# Nanobody design against a MarR family regulator

The target is a MarR family transcriptional regulator from Alphaproteobacteria.

Target sequence: MDNDKNNQPSKLNDPTLFTFFNEIGIIDQLARTAFERVLPKGLTVPQFSVLNHFVRLGGPRTPAQLANSFQVSRATMTNTLKRLDDAGFIVAERDPNDGRSKKIDITQSGRDIREVAVGSLMPLLAEMSTRFDLSAIATLIPTLQAVRIELDNSRELAGEVAARQKDQ

Starting nanobody, numbered sequentially along the chain: QVQLVETGGGLVQAGGSLRLSCAASGNTSSITHIGWFRQAPGKQRELVAAILNGRDPYYADSVKGRFTISRDNTKGSVYLQMNSLKPEDTAVYYCAAVTLTSDGQVYMYWGRGTQVTVSS

A model of the two together, with the target as the first chain:
């Protein structure tokens, strides 16, 4: 579906931020589709992402922390975690001081399947590298990281703006 | 279930060659990927080479050009030919398989491992 508007009375200003976020969203969806075609069958992009998170950043984590980190609902994260747990790729340990919370960590088997998944992705990424301007992409990485850090640090901004609009 | 048995490890001088074999048995039709990991003392286990279904083999950068993975489709055996061995290749080498069950669940299965020691 084309997101371009055909609206005469209030033509949208096309500000840099809207264009930027729209492109990121489209690129993310296209990349996910491509990655799921090459990942080991039965291993989804959300599952790979959770394993990759633990390999890169360590654990343990709670399901709430993971849901927050990935900006998905707790129900969505719980489903992803259940599939990983059933496969033995993560473990969940009940906190004896808080029976409602669990600490999630990656197993050695989870590290190993993540290695297989990375190996499955490498031929696709190698092909993409012959078709993309990698030096141009490399110059974008610091800007993308800066935007991510700012969005992460400003998670309350939308709520603050919404509160002001109610006029106290 | 899948069972994997490695053979062919041993002691070799730097610059030498070894050929590892992995025999798979059990529900081998469920295997989607098969290959080799290695673990050196005090290090994390790492993927060395794998045959991905319908694709060119994967190799870790540290072994490209020196190691070759192959599969005998008649026997279902997987081999790792290791040439130009270096002391850094010293590790326990494990055959590993990724399987997909009929209900869509992914599992990994492992051999017991075979020691490869490369002396300088």
């Amino acid at each position: 579906m084309d997101n371009d508007k055909n609206n005469q009375p209030s033509k949208l200003n096309d500000p840099t931020l809207f264009t930027f976020f729209n492109e990121i969203g489209i690129i993310d969806q296209l990349a996910r589709t491509a990655f799921e075609r090459v990942l080991p069958k039965g291993l989804t992009v959300p599952q790979f992402s959770v394993l990759n998170h633990f390999v890169r950043l360590g654990g343990p984590r709670t399901p709430a922390q993971l849901a927050n980190s990935f900006q998905v609902s707790r129900a969505t994260m719980t489903n992803t975690l259940k599939r990983l747990d059933d496969a033995g790729f993560i473990v969940a340990e009940r906190d004896p001081n808080d029976g409602r919370s669990k600490k999630i960590d990656i197993t050695q088997s989870g590290r190993d399947i993540r290695e297989v998944a990375v190996g499955s992705l490498m031929p696709l990424l190698a092909e993409m590298s012959t078709r993309f301007d990698l030096s141009a992409i490399a110059t974008l990485i610091p800007t993308l990281q800066a935007v991510r850090i700012e969005l992460d640090n400003s998670r309350e901004l939308a709520g603050e703006v919404a509160a002001r609009q109610k006029d106290q | 279930q899948v069972q994997l048995v490695e053979t062919g490890g041993g002691l070799v001088q730097a610059g030498g060659s070894l050929r590892l074999s992995c025999a798979a048995s059990g529900n081998t039709s469920s295997i989607t990927h098969i290959g080799w990991f290695r673990q050196a003392p005090g290090k994390q286990r790492e993927l060395v080479a794998a045959i991905l279904n319908g694709r060119d083999p994967y190799y870790a950068d540290s072994v490209k050009g020196r190691f070759t993975i192959s599969r005998d489709n008649t026997k279902g055996s997987v081999y790792l030919q290791m040439n130009s061995l270096k002391p850094e290749d010293t590790a326990v080498y494990y055959c590993a398989a990724v399987t997909l069950t009929s209900d869509g669940q992914v599992y990994m299965y492992w051999g017991r491992g075979t020691q490869v020691t490369v002396s300088s």

All structures here are predictions, and each outcome comes from comparing modelled interfaces rather than from measurement.

## The CDR2 and CDR3 loops

Trial 1 makes Tyr58Arg and Gln105His in the nanobody, and predicted affinity falls. Tyr58 in CDR2 originally packs against the target's Gly119 and Met122, while Gln105 in CDR3 hydrogen-bonds to the backbone of target Arg83. The variant cannot be placed reliably on the target, and either substitution could be responsible.

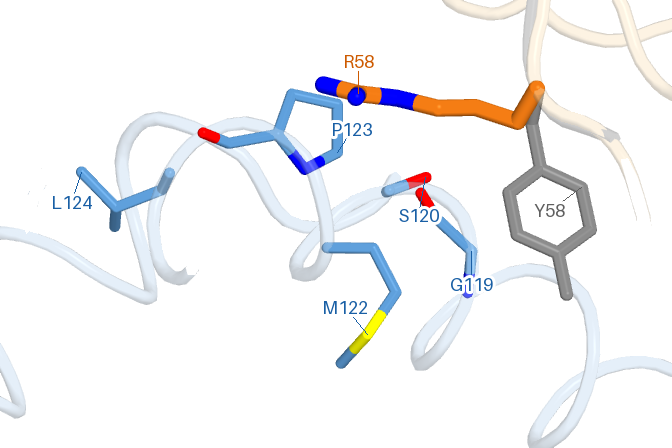
Tyr58Arg laid onto the earlier pose near Gly119 and Met122, with the old side chain gray, the new one orange and target residues blue. These views use one predicted model apiece and draw its polar contacts as dashes; the text goes by what most predictions agree on, which may be fewer bonds.

In trial 2, Tyr107Trp ranks lower than the starting design. The tyrosine rests against target Ala87, but with tryptophan the binding position becomes uncertain. The larger ring may fit poorly against this helix.

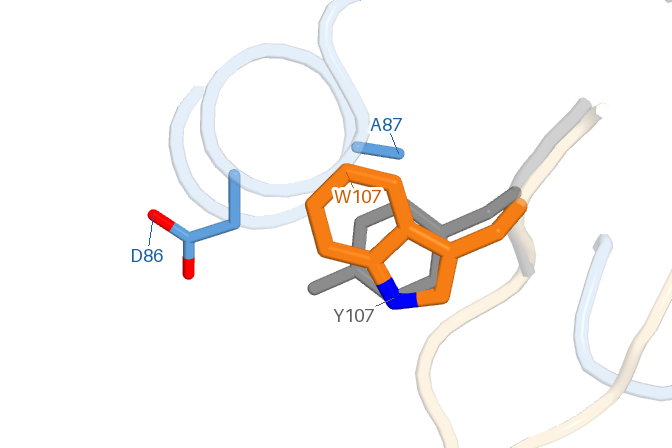
Tyr107Trp beside target Asp86 and Ala87.

Trial 3 combines Leu52Met, Arg55Tyr and Tyr107Trp, and computed binding goes down. The original side chains lie against the target's Ser120, Val38 and Ala87, respectively, and no dependable complex emerges without them. Since Tyr107Trp is unfavorable alone, this says little about the two CDR2 substitutions.

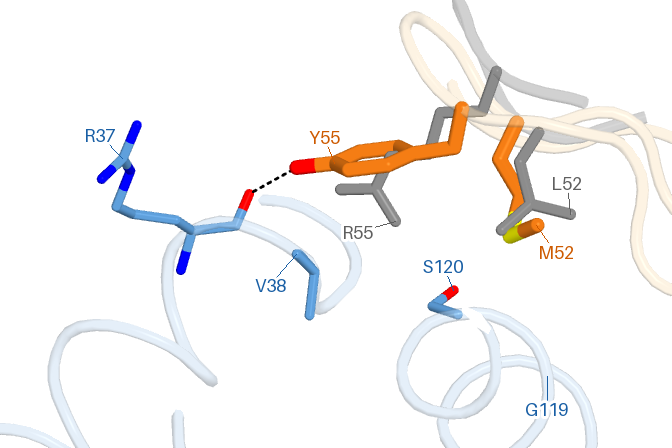
Leu52Met and Arg55Tyr near target Arg37, Val38 and Ser120.

Val106Glu, in trial 4, is predicted to be harmful. Valine sits against the target's Gly42 and Phe89, whereas the glutamate variant has no well-defined placement. A plausible reason is the cost of stripping water from a charged group to set it against a largely nonpolar surface.

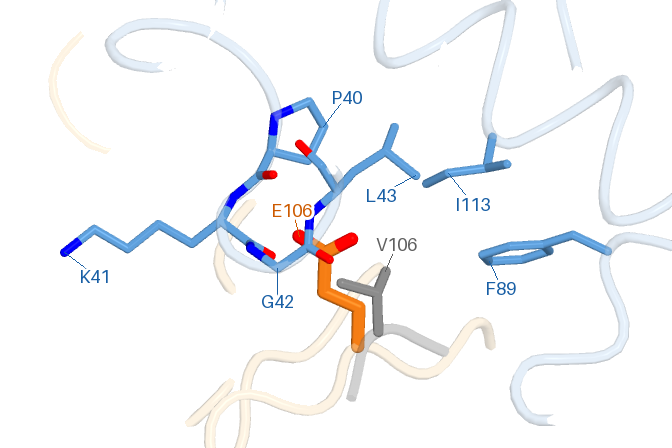
Val106Glu laid onto the earlier pose beside target Gly42 and Phe89.

With Val106Gln, Tyr107His and Met108Val in trial 5, predicted binding is weaker. This stretch of CDR3 originally covers the target's Gly42, Phe89, Ala87, Asp112 and Ile113. The new complex is too uncertain to show which contacts matter.

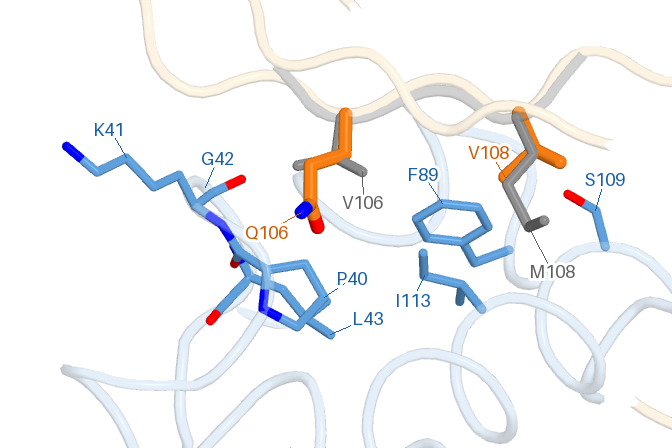
Val106Gln and Met108Val laid onto the earlier pose near target Gly42, Phe89 and Ile113.

Trial 6 makes Leu52Ser, and predicted affinity rises. Leucine packs against target Ser120, while serine makes no consistent contact. Elsewhere, the binder's Arg55 gains a hydrogen bond to the backbone of target Arg37, and its Phe37 loses contact with target Glu115. Removing bulk may let CDR2 settle more comfortably. This variant becomes the best design so far.

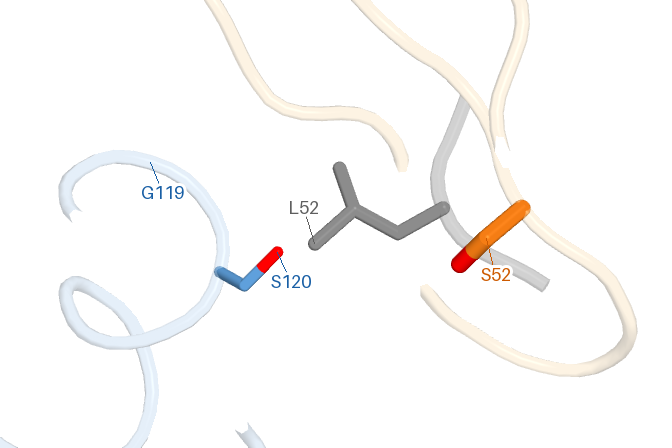
Leu52Ser beside target Gly119 and Ser120.

## CDR3 and the patch around target Ile113

In trial 7, Val98Ile, Tyr107Val and Met108Asn send computed binding sharply down. Beforehand, Val98 lies against the target's Ile113 and Val116, Tyr107 against Ala87, and Met108 against Phe89, Asp112 and Ile113. The variant yields no trustworthy complex. Disturbed hydrophobic packing is a reasonable suspect, though no single substitution can be blamed.

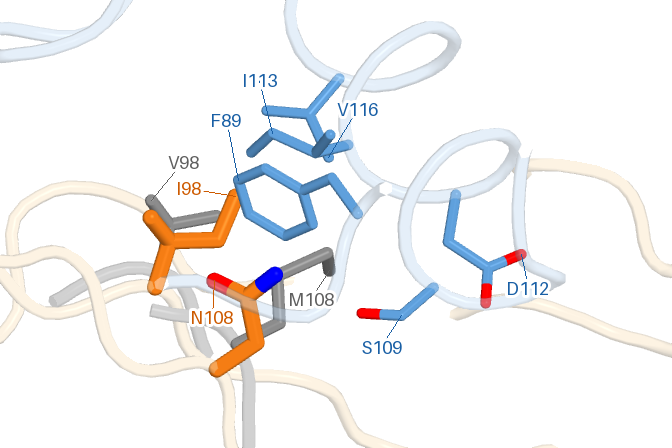
Met108Asn and Val98Ile laid onto the earlier pose near target Phe89, Ile113 and Val116.

Trial 8 pairs Val106Ala with Met108Ile and ranks far lower. Both original side chains touch target Phe89, and the variant's placement is unresolved. Alanine covers less surface, and isoleucine branches close to the backbone where methionine is slender and flexible. Staying hydrophobic is apparently not enough, because shape also matters.

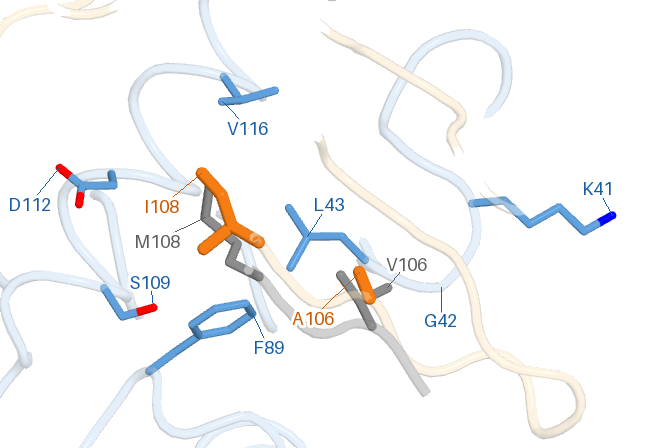
Val106Ala and Met108Ile near target Gly42, Phe89 and Asp112.

Trial 9 makes Val98Ile alone, and predicted affinity falls. Isoleucine keeps valine's contacts with the target's Ile113 and Val116 and also reaches Pro40. The binder's Gln105 gains packing against target Arg83, but its His33 loses a hydrogen bond to target Ser120. The extra carbon may nudge the interface out of alignment, so added contact need not help.

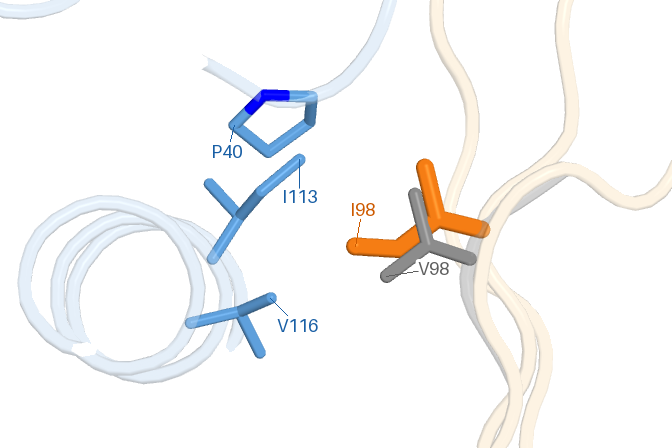
Val98Ile among target Pro40, Ile113 and Val116.

For Val98Tyr, in trial 10, predicted binding is much weaker. Valine's packing against the target's Ile113 and Val116 gives way to an ill-defined complex. Together with the isoleucine result, this suggests a snug space in which larger side chains cost progressively more.

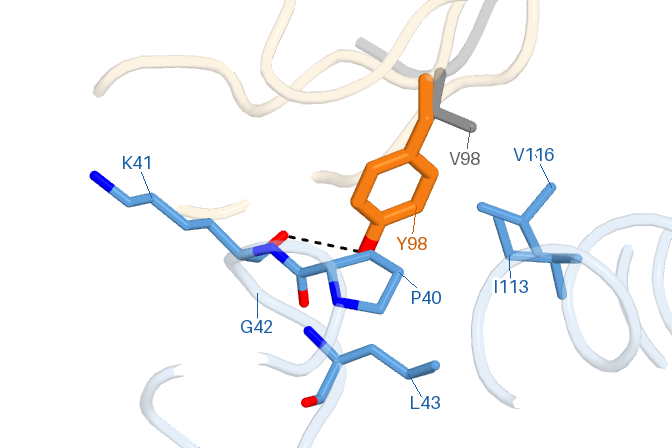
Val98Tyr near target Pro40, Ile113 and Val116.

## The loops around the rim

Trial 11 introduces Arg55Ser and Gly104Tyr, and the design ranks lower. Arg55 hydrogen-bonds to the backbone of the target's Arg37 and Val38 and packs against Val38, none of which serine maintains. Position 104 keeps its backbone hydrogen bond to target Arg83. The loss at 55 could explain the result, but so could restricting a flexible glycine.

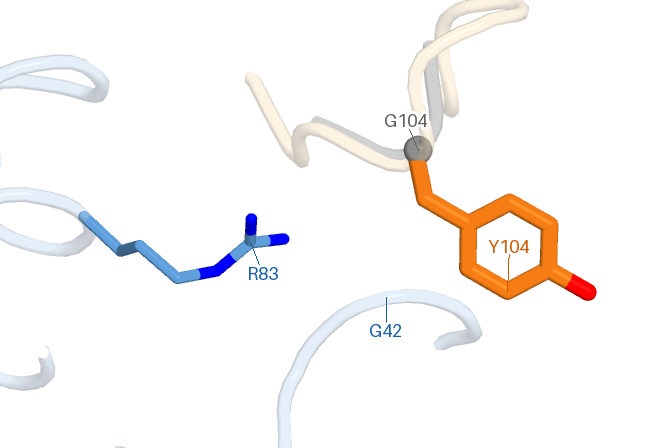
Gly104Tyr near target Gly42 and Arg83.

In trial 12, Thr99Val, Val106Pro and Tyr107Arg drive computed binding strongly up. Position 99 has no consistent target contact before or after. Proline keeps valine's packing against the target's Gly42 and Phe89, and arginine trades tyrosine's contact with target Ala87 for a hydrogen bond to the Asp86 backbone.

The binder's Thr32 and Phe37 also gain packing against target Lys41 and Glu115, respectively, while its Arg55 and Gly104 lose their hydrogen bonds to target Val38 and Arg83. Proline may stiffen CDR3 in a useful shape, but the credit belongs to the group. All three substitutions carry forward in the best design so far.

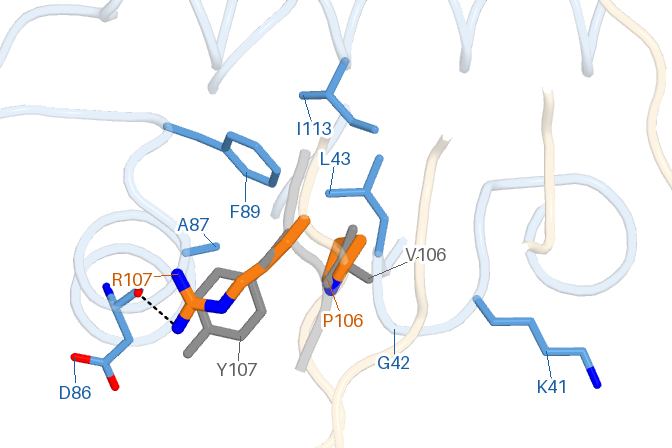
Val106Pro and Tyr107Arg near target Gly42, Asp86, Ala87 and Phe89.

Trial 13 makes Thr32His, Arg55Gly and Tyr58Ser, and predicted affinity is about the same. Histidine still touches target Lys41, but glycine gives up arginine's contacts with the target's Arg37 and Val38. Serine keeps target Gly119 and loses Met122, while the binder's Leu47 gains contact with target Val116. The large CDR2 side chains seem dispensable here, although gains and losses could be cancelling. The substitutions are not kept.

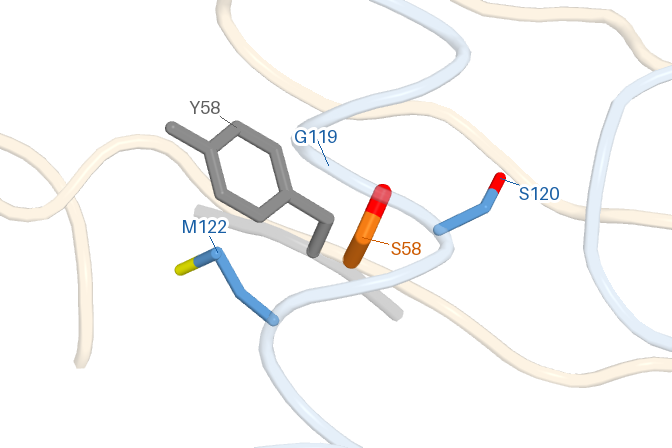
Tyr58Ser near target Gly119 and Met122.

Tyr58Gly and Pro106Thr, in trial 14, are predicted to be harmless, with no real gain. Glycine loses target Met122 and only grazes Gly119 and Pro123. Threonine gives up target Gly42, keeps Phe89, reaches Ile113 and hydrogen-bonds to the Lys41 backbone. The binder's Leu47 and Gln105 add packing against target Val116 and Asp86, respectively. A compact, uncharged polar residue thus seems acceptable at 106, but the best design so far is unchanged.

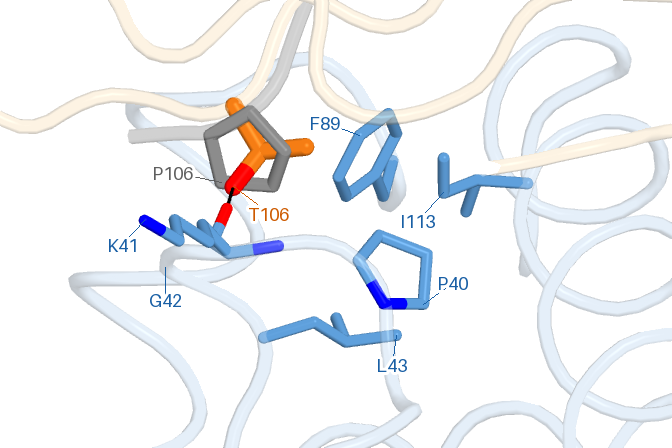
Pro106Thr near target Lys41, Gly42, Phe89 and Ile113.

Trial 15 makes Arg107Asn, and predicted binding is weaker. Arginine's hydrogen bond to the backbone of target Asp86 disappears, and asparagine finds no lasting contact. It can also donate hydrogen bonds, but is probably too short to reach.

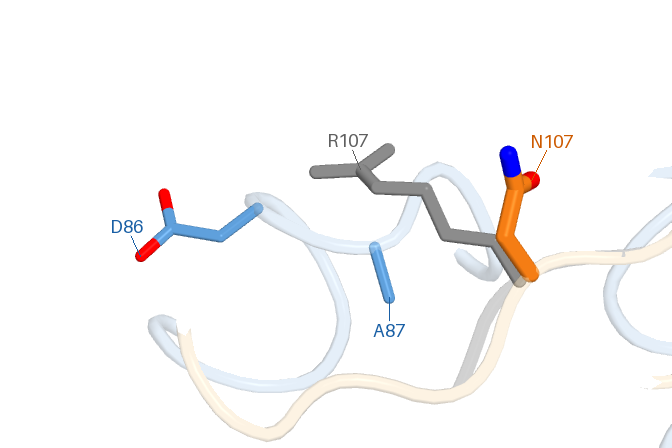
Arg107Asn beside target Asp86 and Ala87.

With Arg55Thr, Pro106Lys and Arg107Asn in trial 16, predicted affinity falls steeply. The replaced residues contact the target at Arg37 and Val38, at Gly42 and Phe89, and at Asp86, respectively, and the variant cannot be positioned with confidence. Arg107Asn alone costs less. Lysine at 106 may add to the damage, echoing glutamate there, though its effect is not isolated.

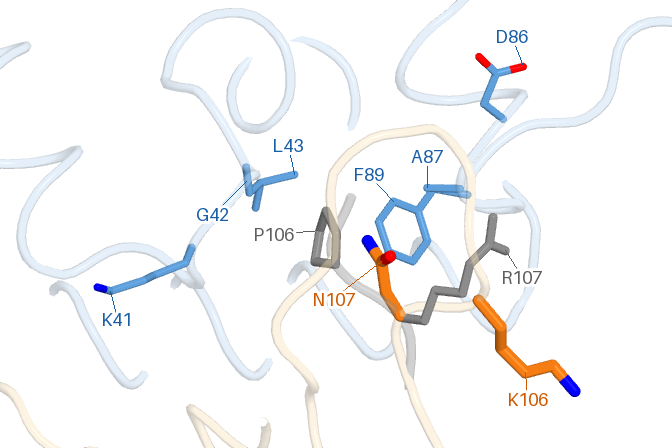
Pro106Lys and Arg107Asn laid onto the earlier pose near target Gly42, Asp86 and Phe89.

## CDR1, CDR2 and target Ser120

Trial 17 combines His33Asn with Pro57Leu, and computed binding goes up. Asparagine keeps histidine's packing against target Val116 and its hydrogen bond to Ser120, but leaves Pro40. Leucine brushes target Pro123, where proline had no consistent contact. The binder's Ser52 now also hydrogen-bonds to target Ser120, while its Arg55 stops packing against target Val38. Better polar pairing around Ser120 may explain the gain, though neither substitution is tested alone. Both are kept.

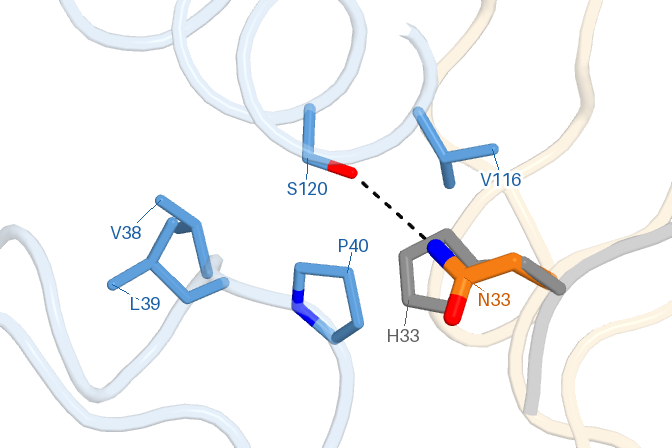
His33Asn near target Pro40, Val116 and Ser120.

## The whole interface

The trial 17 design is the best overall, carrying His33Asn, Leu52Ser, Pro57Leu, Thr99Val, Val106Pro and Tyr107Arg. It ranks far higher than the start, and its interface is predicted with confidence.

Final sequence: QVQLVETGGGLVQAGGSLRLSCAASGNTSSITNIGWFRQAPGKQRELVAAISNGRDLYYADSVKGRFTISRDNTKGSVYLQMNSLKPEDTAVYYCAAVVLTSDGQPRMYWGRGTQVTVSS

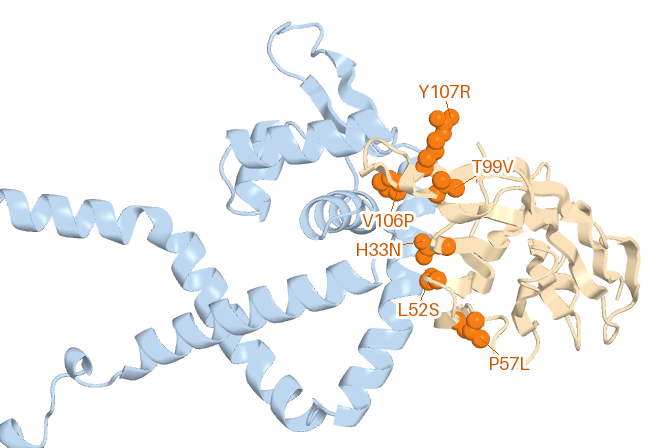
The final complex, with the target pale blue, the binder pale orange and side chains that differ from the start as orange spheres.

The predictions favor a binder that covers the target helix from Asp112 to Ser120 and the neighboring loop around Lys41. The binder's framework residues Phe37, Leu47 and Trp110 pack along that helix, and its Arg45 forms a salt bridge with target Asp112, although none of these is varied. In CDR3, Leu100 rests against target Lys41 and Gln105 hydrogen-bonds to the target's Arg83 backbone.

The target's Ile113 and Val116 appear to want closely fitted nonpolar partners: valine at binder position 98 and probably methionine at 108. Target Phe89 suits a compact, uncharged residue at 106, such as proline, and target Ser120 suits small hydrogen-bonding residues at 33 and 52. Arginine is favored over asparagine at 107, though its bond to target Asp86 is not among the final model's consistent contacts. Positions 55 and 58 look more forgiving. The predictions argue against extra bulk at 98, charge at 106 and tryptophan at 107.